Target, a nucleotidyltransferase domain-containing protein from Lactococcus (possibly one domain of it): MSVLSMKEIVEKIRPIIKEYQIPEVWIFGSYARNEASENSDIDLVVNSSDIDDYAFLFDLEEKIEKVLNRSVDIIEEETLYNKRTPQRERFNTSVRNEMFKLI

Starting binder, a nanobody: QVQLVESGGGLVQVGGSLRLSCVVSGSIDFILRMGWYRQAPGKRREMVADIDDDGITIYAGSVKGRFTISRDNAKKTSYLQMNNVKPEDTGVYYCRLRGLGSYWGQGTQVTVSS

Computed backbone of the complex, before any changes:
């Protein structure tokens, strides 16, 4: 396996993103930092009206994993703005600071 | 620096129980989600159970009502209690954690015999 380019990621996930009616997608983690290796997961943030359904998120994650042939981790954007424990707030701030828009 | 060590796998009879553990070590400040996945021979790896930092759980339909995931944030450990196991539960079980980064364990074999 090789490190995917941002262009490859966008091209492969766009049909799925359209099917699930997701208006915006960001990337974070090692890919966003240009530190990805062949074994790196692809970390995404999504904004969706169906945010409350964890089954929706895992179904989306599975489909994206299939087309990218990589492990994928998806976070709902709204959860990055909920007030939480200090540790969760630090995590949320780190994601917001590094994420950038793919779609 | 982050390591996941699964334990508790092995041979179990149909209808029996097993408890898997996953201990996270290394320098990680926050674990957003901990999960268990499994892979049977010739099949894709599938999600079995997941638990977030608030304790909200989700299960694959095939294990709901039989398996229970829990976590101990102080010990950075997740548990998968497998009850009333079936032959289709046979496979390698992987622990996964998510935070700033995503990490996988090396897997522990569960074999259900009749």
């Amino acid at each position: 396996m090789s490190v995917l380019s941002m262009k490859e990621i966008v091209e492969k996930i766009r049909p799925i993103i359209k099917e699930y009616q997701i208006p915006e997608v960001w990337i974070f983690g090692s890919y966003a930092r240009n530190e990805a290796s062949e074994n790196s997961d692809i970390d995404l943030v999504v904004n969706s009206s169906d945010i409350d359904d964890y089954a929706f998120l895992f179904d989306l994650e599975e489909k994206i994993e299939k087309v990218l042939n990589r492990s994928v981790d998806i976070i709902e954007e709204e959860t990055l703005y909920n007030k939480r424990t200090p540790q969760r707030e630090r995590f949320n701030t780190s994601v917001r600071n590094e994420m950038f828009k793919l779609i | 620096q982050v390591q996941l060590v699964e334990s508790g796998g092995g041979l179990v009879q149909v209808g029996g129980s097993l408890r898997l553990s996953c201990v996270v070590s290394g320098s990680i400040d926050f674990i957003l989600r901990m999960g268990w996945y499994r892979q049977a021979p010739g099949k894709r790896r599938e999600m079995v159970a997941d638990i977030d930092d608030d304790g909200i759980t989700i299960y694959a339909g095939s294990v709901k009502g039989r398996f229970t995931i829990s976590r101990d944030n102080a010990k950075k450990t997740s548990y998968l209690q497998m009850n009333n196991v079936k032959p289709e539960d046979t496979g390698v079980y992987y622990c996964r954690l998510r935070g700033l980064g995503s990490y996988w364990g090396q897997g522990t074999q569960v074999t259900v015999s009749s």

Residues are numbered sequentially along each chain, so nanobody positions do not follow antibody numbering schemes. Every structure here is a computed model, and every effect on binding is a computed prediction, not a laboratory result.

The site on the target mixes three kinds of surface. One is acidic: Asp41, Glu61 and Asp73. One is basic: Arg84 and Arg88. The third is greasy and partly aromatic: Tyr54, Ala55 and Phe58 in one area, Ile75 and Phe91 in another.

The starting binder meets the acids with Arg33 in CDR1 and with Arg96 and Arg98 in CDR3. Its CDR2 residues Asp53 and Asp54 pair with the target's arginines. Phe30 and Leu32 in CDR1 and Leu100 in CDR3 rest against Phe91, while Ile58 in CDR2 covers Tyr54, Ala55 and Phe58. This binder is the first baseline.

### Mutant 1: L32R/L100W

Binding-wise, the L32R/L100W mutant is predicted to be much improved, and both edits carry forward into a new baseline. In CDR1, Leu32 lies against the target's Ile75, Arg88 and Phe91. Arg32 keeps Ile75 and Phe91 and adds a salt bridge to Asp73. In CDR3, Trp100 keeps Leu100's contacts with Phe91 and Ser94 and reaches Arg90 too. A likely reason is added charge pairing and aromatic surface, though the two edits are not separated.

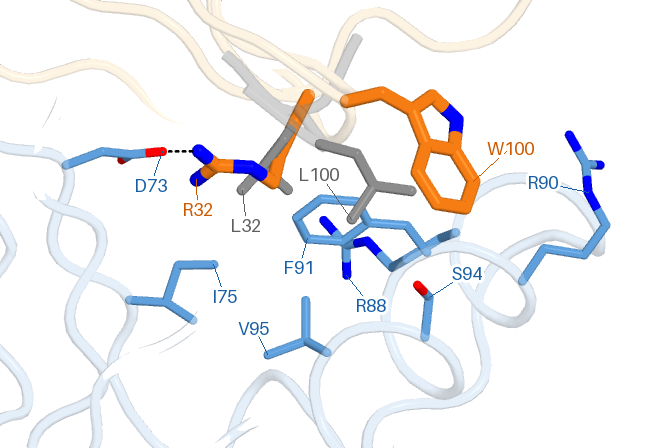
L32R and L100W in the binder, with the old side chains in gray, the new ones in orange and target residues including Asp73, Arg90 and Phe91 in blue. Only one of the repeated predictions is pictured each time, with dashes for its possible hydrogen bonds; only those that persist from model to model count as bonds in the text.

### Mutant 2: R32N/I56S/R96H

R32N/I56S/R96H in the binder, when compared with the baseline, produces far looser predicted binding, so the baseline stays. In CDR1, Asn32 has no salt bridge to the target's Asp73 and only grazes Ile75 and Arg88. In CDR2, Ser56 makes slight contact with Tyr54, where Ile56 packs firmly. In CDR3, His96 loses Arg96's salt bridge to Asp41. The binder's Arg33 gains salt bridges to Glu61 and Asp73, but these apparently do not make up for the losses. No single edit can be blamed.

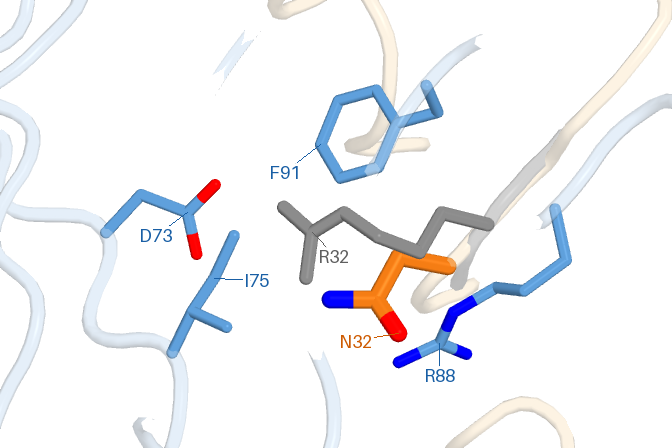
R32N in the binder, near the target's Asp73, Ile75, Arg88 and Phe91.

### Mutant 3: R33W

As for R33W, the binder ends up binding far worse in the prediction, and the edit is dropped. Arg33, in CDR1, packs on the target's Phe58 in the baseline; Trp33 packs on Tyr54 instead, and the whole binder shifts. Arg32 loses its salt bridge to Asp73 and ends up near the target's Arg88, a like charge. Asp29 also loses its salt bridge to Arg90. The bulky, uncharged ring probably costs more through this shift than its new contact returns.

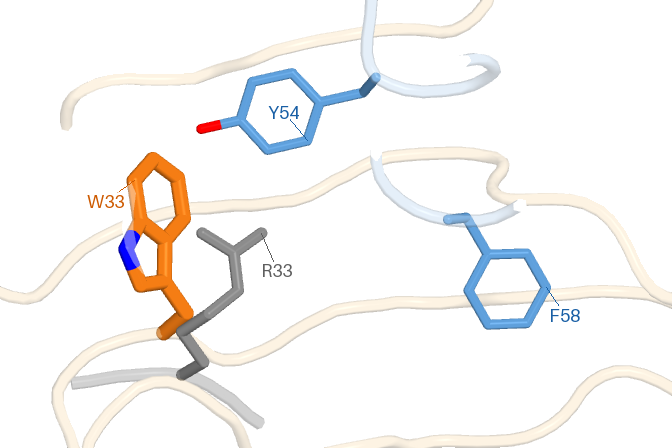
R33W in the binder, near the target's Tyr54 and Phe58.

### Mutant 4: W100R

Binding-wise, the W100R mutant is predicted to be about unchanged, and Trp100 stays in the baseline. This CDR3 residue packs on the target's Arg90, Phe91 and Ser94. Arg100 gives up that packing for an H-bond to Ser94, and it sits close to the target's Arg33, another positive charge. The gain and the losses may roughly cancel.

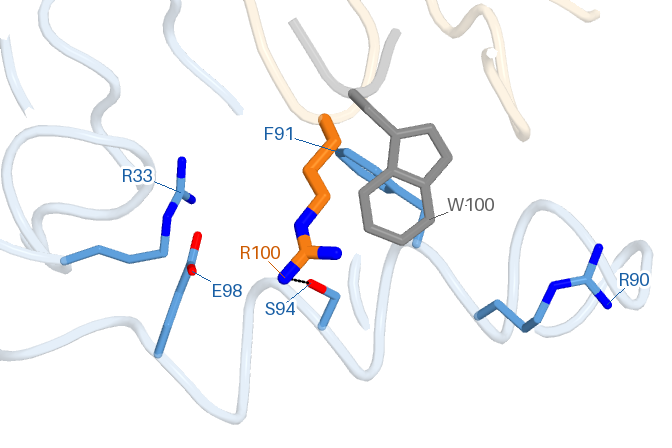
W100R in the binder, near the target's Arg33, Arg90, Phe91, Ser94 and Glu98.

### Mutant 5: R33K

R33K in the binder, when compared with the baseline, produces looser predicted binding, and Arg33 stays. Lys33 keeps the positive charge in CDR1, but it loses the packing on the target's Phe58 and only brushes Tyr54. The neighboring Asp50 in CDR2 loses its contact with Phe58 as well. Charge alone, it seems, does not replace arginine here.

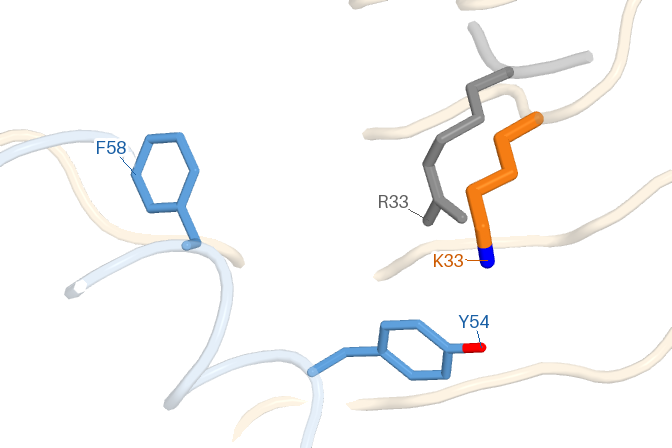
R33K in the binder, near the target's Tyr54 and Phe58.

### Mutant 6: F30L/D53K

As for F30L/D53K, the binder ends up binding far worse by prediction, and neither edit is kept. In CDR1, Phe30 packs on the target's Gln87, Arg88 and Phe91; Leu30 holds none of them. In CDR2, Asp53 has a salt bridge to Arg88, and Lys53 has no steady contact. The binder also shifts, and Arg32 loses its packing on Ile75 and Phe91. Lys53 puts a positive charge where the baseline pairs a negative one with an arginine, a plausible part of the cost, but the two edits are not separated.

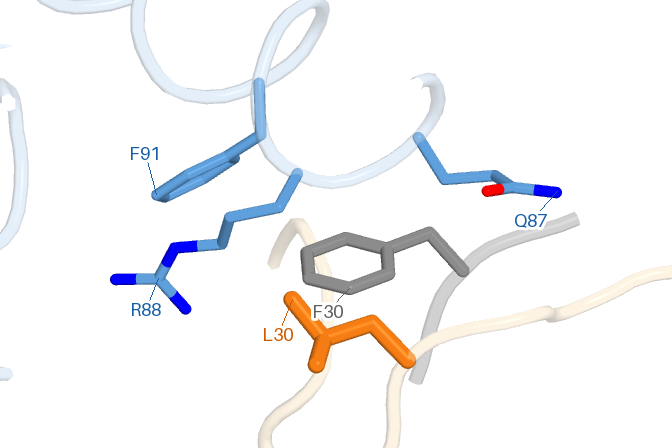
F30L in the binder, near the target's Gln87, Arg88 and Phe91.

### Mutant 7: D50I

Binding-wise, the D50I mutant is predicted to be impaired, so Asp50 stays. Asp50 is in CDR2 and packs on the target's Phe58, and Ile50 does the same. The listed contacts therefore do not explain the loss.

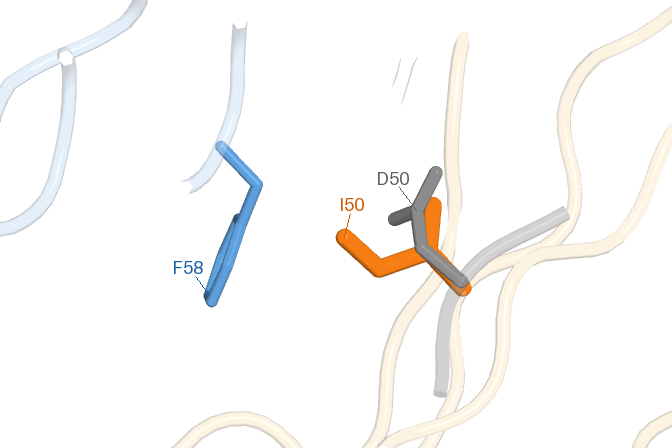
D50I in the binder, near the target's Phe58.

### Mutant 8: F30L/R32S/I58L

F30L/R32S/I58L in the binder, when compared with the baseline, produces far looser predicted binding, and all three edits are dropped. The model settles on no dependable placement for this mutant, so its new contacts cannot be read. What is at stake is clearer: Phe30's packing on the target's Gln87, Arg88 and Phe91, Arg32's salt bridge to Asp73, and the packing of Ile58, in CDR2, on Tyr54 and Phe58. How the loss divides among the edits is unknown.

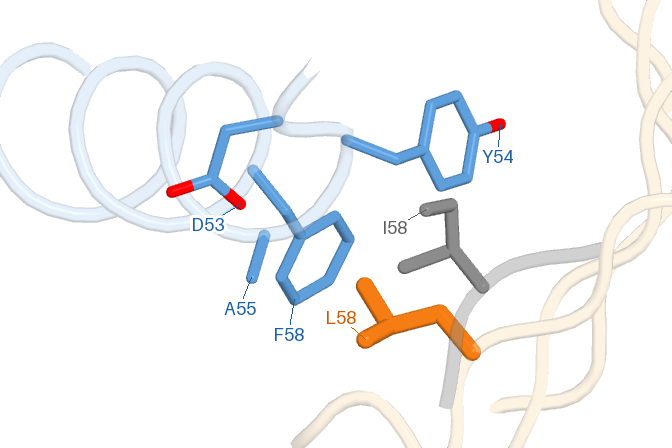
I58L in the binder, near the target's Asp53, Tyr54, Ala55 and Phe58.

### Mutant 9: R33I/R96H

As for R33I/R96H, the binder is expected to end up binding far worse, and the baseline stands. Ile33 in CDR1 loses the packing on the target's Phe58, and His96 in CDR3 loses the salt bridge to Asp41. Neither new side chain finds a steady contact. Giving up arginine's charge and reach beside an acidic patch is a likely cause, though the edits are tested only together.

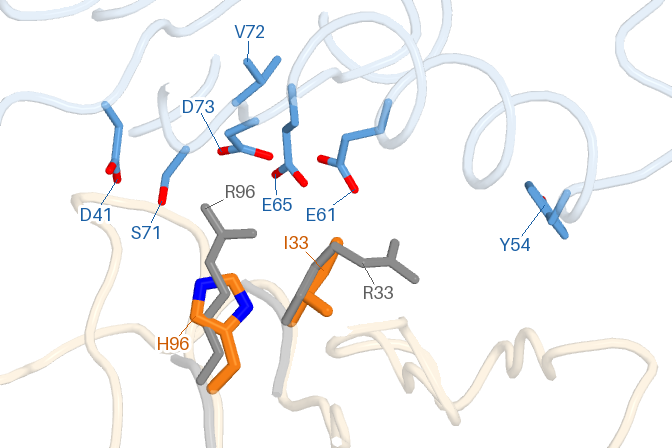
R33I and R96H in the binder, near target residues including Asp41, Tyr54, Glu61 and Asp73.

### Mutant 10: D50L

Binding-wise, the D50L mutant is predicted to be impaired, and Asp50 stays again. Leu50 makes only light contact with the target's Phe58, which Asp50 packs on. Arg33 and Ile58 also lose their packing on Phe58, so the disturbance spreads beyond the edited residue.

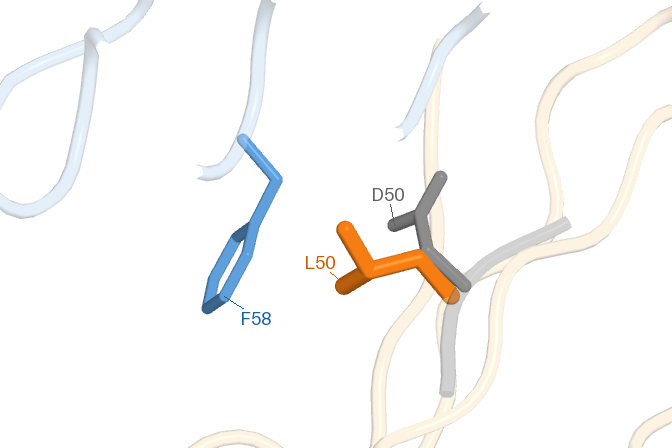
D50L in the binder, near the target's Phe58.

### Mutant 11: D53S/I58Y

D53S/I58Y in the binder, when compared with the baseline, produces roughly equivalent predicted binding, and neither edit is carried forward. Both sit in CDR2. Ser53 swaps the salt bridge to the target's Arg88 for an H-bond to the same residue. Tyr58 packs on Ala55 and Phe58, where Ile58 packs on Tyr54 and Phe58. Each replacement keeps some contact, which may be why little changes overall.

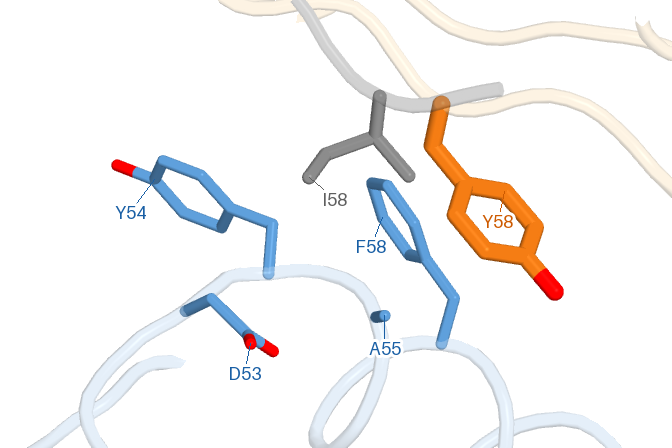
I58Y in the binder, near the target's Asp53, Tyr54, Ala55 and Phe58.

### Mutant 12: D50T

As for D50T, the binder ends up binding worse in the prediction, and the baseline is unchanged. Thr50 has no steady contact with the target, while Asp50 packs on Phe58. That lost contact may contribute.

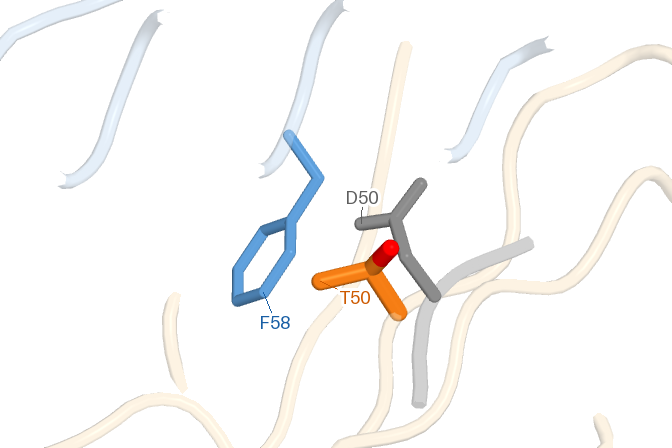
D50T in the binder, near the target's Phe58.

### Mutant 13: D29T/R32Y/R98Y

Binding-wise, the D29T/R32Y/R98Y mutant is predicted to be severely impaired, and none of its edits is kept. No trustworthy arrangement emerges from the model, so only the baseline contacts can be discussed. Asp29 in CDR1 pairs with the target's Arg90, Arg32 with Asp73, and Arg98 in CDR3 with Glu61 and Asp73. All three edits remove a charged partner, a probable reason for the loss, but their shares are unknown.

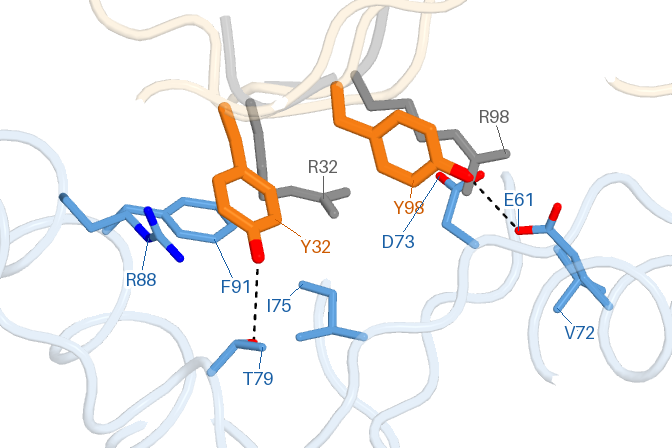
R32Y and R98Y in the binder, near target residues including Glu61, Asp73, Ile75 and Phe91.

### Mutant 14: R32H/I56V

R32H/I56V in the binder, when compared with the baseline, produces looser predicted binding, so both edits are dropped. His32 still packs on the target's Ile75 and Phe91, but it has an H-bond to Asp73 in place of Arg32's salt bridge. Val56 in CDR2 packs on Tyr54, as Ile56 does. The weaker charge pairing at position 32 is a possible cause, though the edits are not separated.

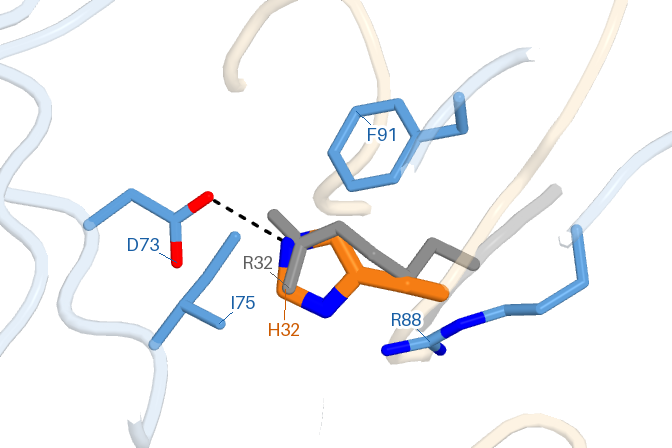
R32H in the binder, near the target's Asp73, Ile75, Arg88 and Phe91.

### Mutant 15: D52N/I58V/W100R

As for D52N/I58V/W100R, the binder ends up with better predicted binding, and all three edits enter the new baseline. In CDR2, Asn52 packs on the target's Tyr54, which Asp52 only skims, and Val58 covers Tyr54, Ala55 and Phe58. In CDR3, Arg100 loses Trp100's packing but gains an H-bond to Ser94 and a salt bridge to Glu98, still close to the target's Arg33. The binder's unedited Arg33 now bonds to Tyr54, Glu61 and Asp73. W100R alone is about neutral in the earlier baseline, so the gain may rest on the other edits or on the combination.

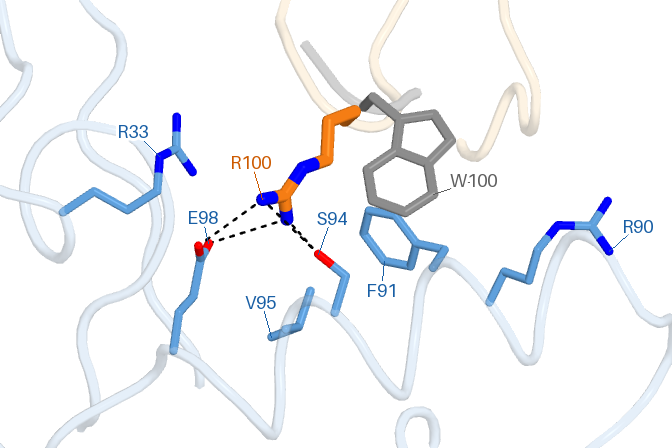
W100R in the binder, near target residues including Arg33, Phe91, Ser94 and Glu98.

### Mutant 16: I56R

Binding-wise, the I56R mutant is predicted to be about unchanged, and Ile56 stays. Arg56 still packs on the target's Tyr54 and adds a salt bridge to Glu76. Meanwhile Asp54, also in CDR2, loses its salt bridges to Arg84 and Arg88. One charge pairing gained against others lost may explain the flat result.

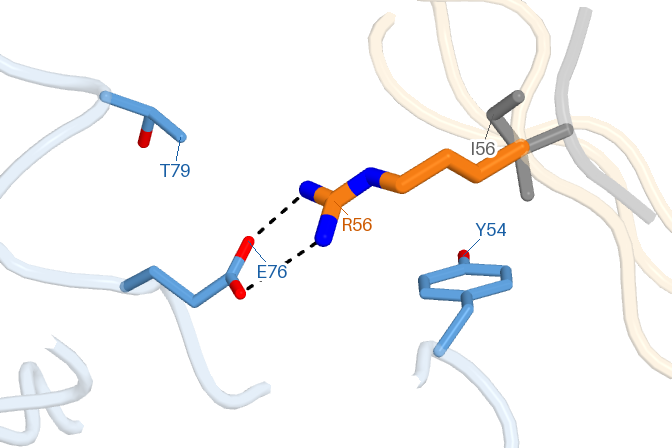
I56R in the binder, near the target's Tyr54, Glu76 and Thr79.

### Mutant 17: I56Y

I56Y in the binder, when compared with the baseline, produces tighter predicted binding, and Tyr56 joins the new baseline. Like Ile56, it packs on the target's Tyr54. In CDR3, Arg96 gains an H-bond to Ser71, while Ser102 loses one to Asp41. An aromatic ring is a natural partner for tyrosine, which may account for the gain.

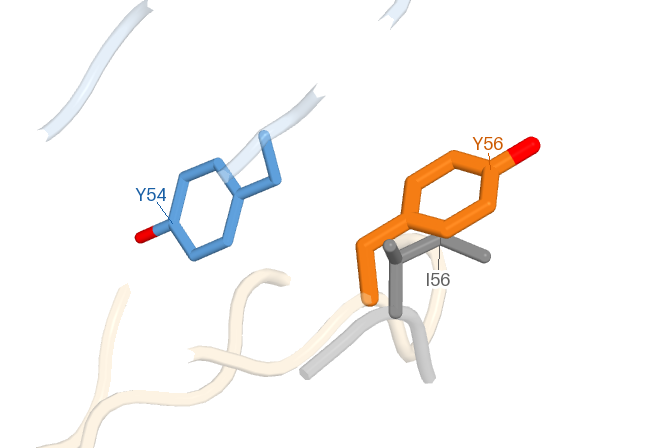
I56Y in the binder, near the target's Tyr54.

### Mutant 18: V58L

As for V58L, the binder ends up binding worse by prediction, and Val58 stays. Leu58 packs on the same three target residues, Tyr54, Ala55 and Phe58. Around it, Asp50 loses its packing on Phe58 and Arg96 loses its H-bond to Ser71. The slightly larger side chain may disturb its neighbors.

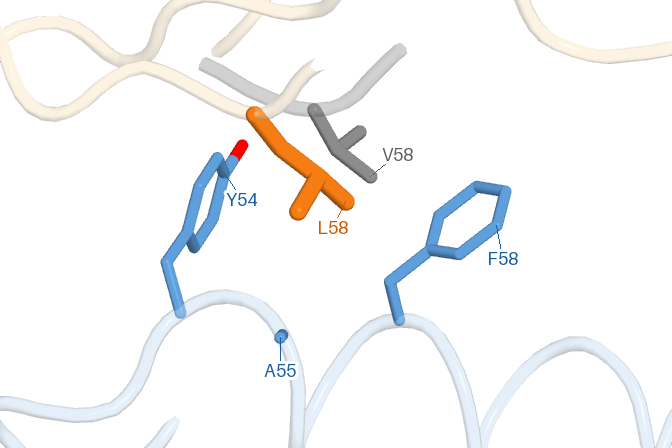
V58L in the binder, near the target's Tyr54, Ala55 and Phe58.

### Mutant 19: F30S/D54S/R96Y

Binding-wise, the F30S/D54S/R96Y mutant is predicted to be severely impaired, and the baseline stands. The modelled placement is too uncertain to read new contacts from. In the baseline, Phe30 packs on the target's Gln87, Arg88 and Phe91, Asp54 has salt bridges to Arg84 and Arg88, and Arg96 has an H-bond to Ser71. Losing an aromatic ring and two charges together plausibly explains the drop, with no way to divide it.

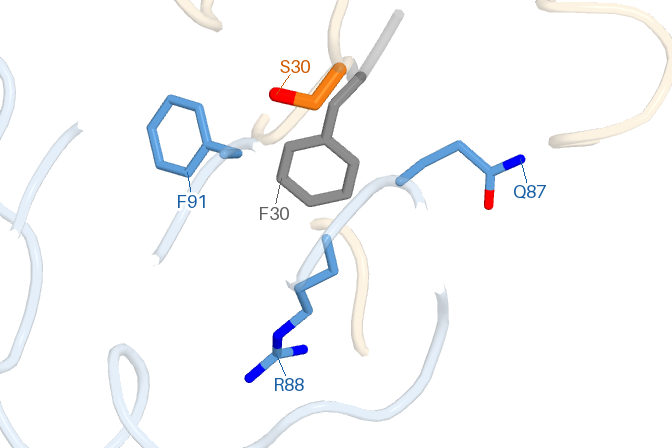
F30S, with the mutant laid onto the earlier design's pose, near the target's Gln87, Arg88 and Phe91.

### The best design

The best design overall is the I56Y mutant. It differs from the starting binder by L32R, D52N, I56Y, I58V and L100R, and its predicted binding is far better than the start's.

Final binder: QVQLVESGGGLVQVGGSLRLSCVVSGSIDFIRRMGWYRQAPGKRREMVADINDDGYTVYAGSVKGRFTISRDNAKKTSYLQMNNVKPEDTGVYYCRLRGRGSYWGQGTQVTVSS

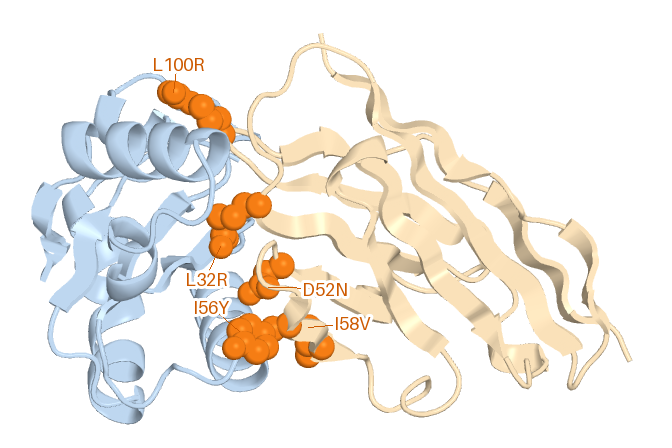
The whole final complex, with the target in pale blue, the binder in pale orange and the side chains that differ from the start as orange spheres.

### What this target wants from a binder

The predictions favor arginines facing the target's acidic patch. At position 33, lysine and tryptophan each do worse alone, so arginine looks specifically suited. Arginine also looks best at 32, 96 and 98, although every replacement there is tested alongside other edits.

Near the target's Arg84, Arg88 and Arg90, the predictions favor the acids Asp29, Asp53 and Asp54. Serine at 53 is tolerated in one pairing, while the mutant carrying lysine there does far worse. Phe30 appears valuable against Phe91, since all three mutants that lose it fall sharply, always with other edits present.

Around Tyr54 and Phe58, side-chain fit matters. Tyrosine at 56 improves on isoleucine, and valine at 58 is preferred to leucine. Asp50 is best left alone: isoleucine, leucine and threonine each weaken predicted binding, for reasons the contacts only partly show. Asn52 arrives within a successful combination, so its own value is unproven. Position 100 is more forgiving, with tryptophan and arginine about equal when compared directly.

The main things to avoid are removing the arginines that face the acids, placing positive charge against the target's own arginines, and assuming that a side chain with the same contacts will bind equally well.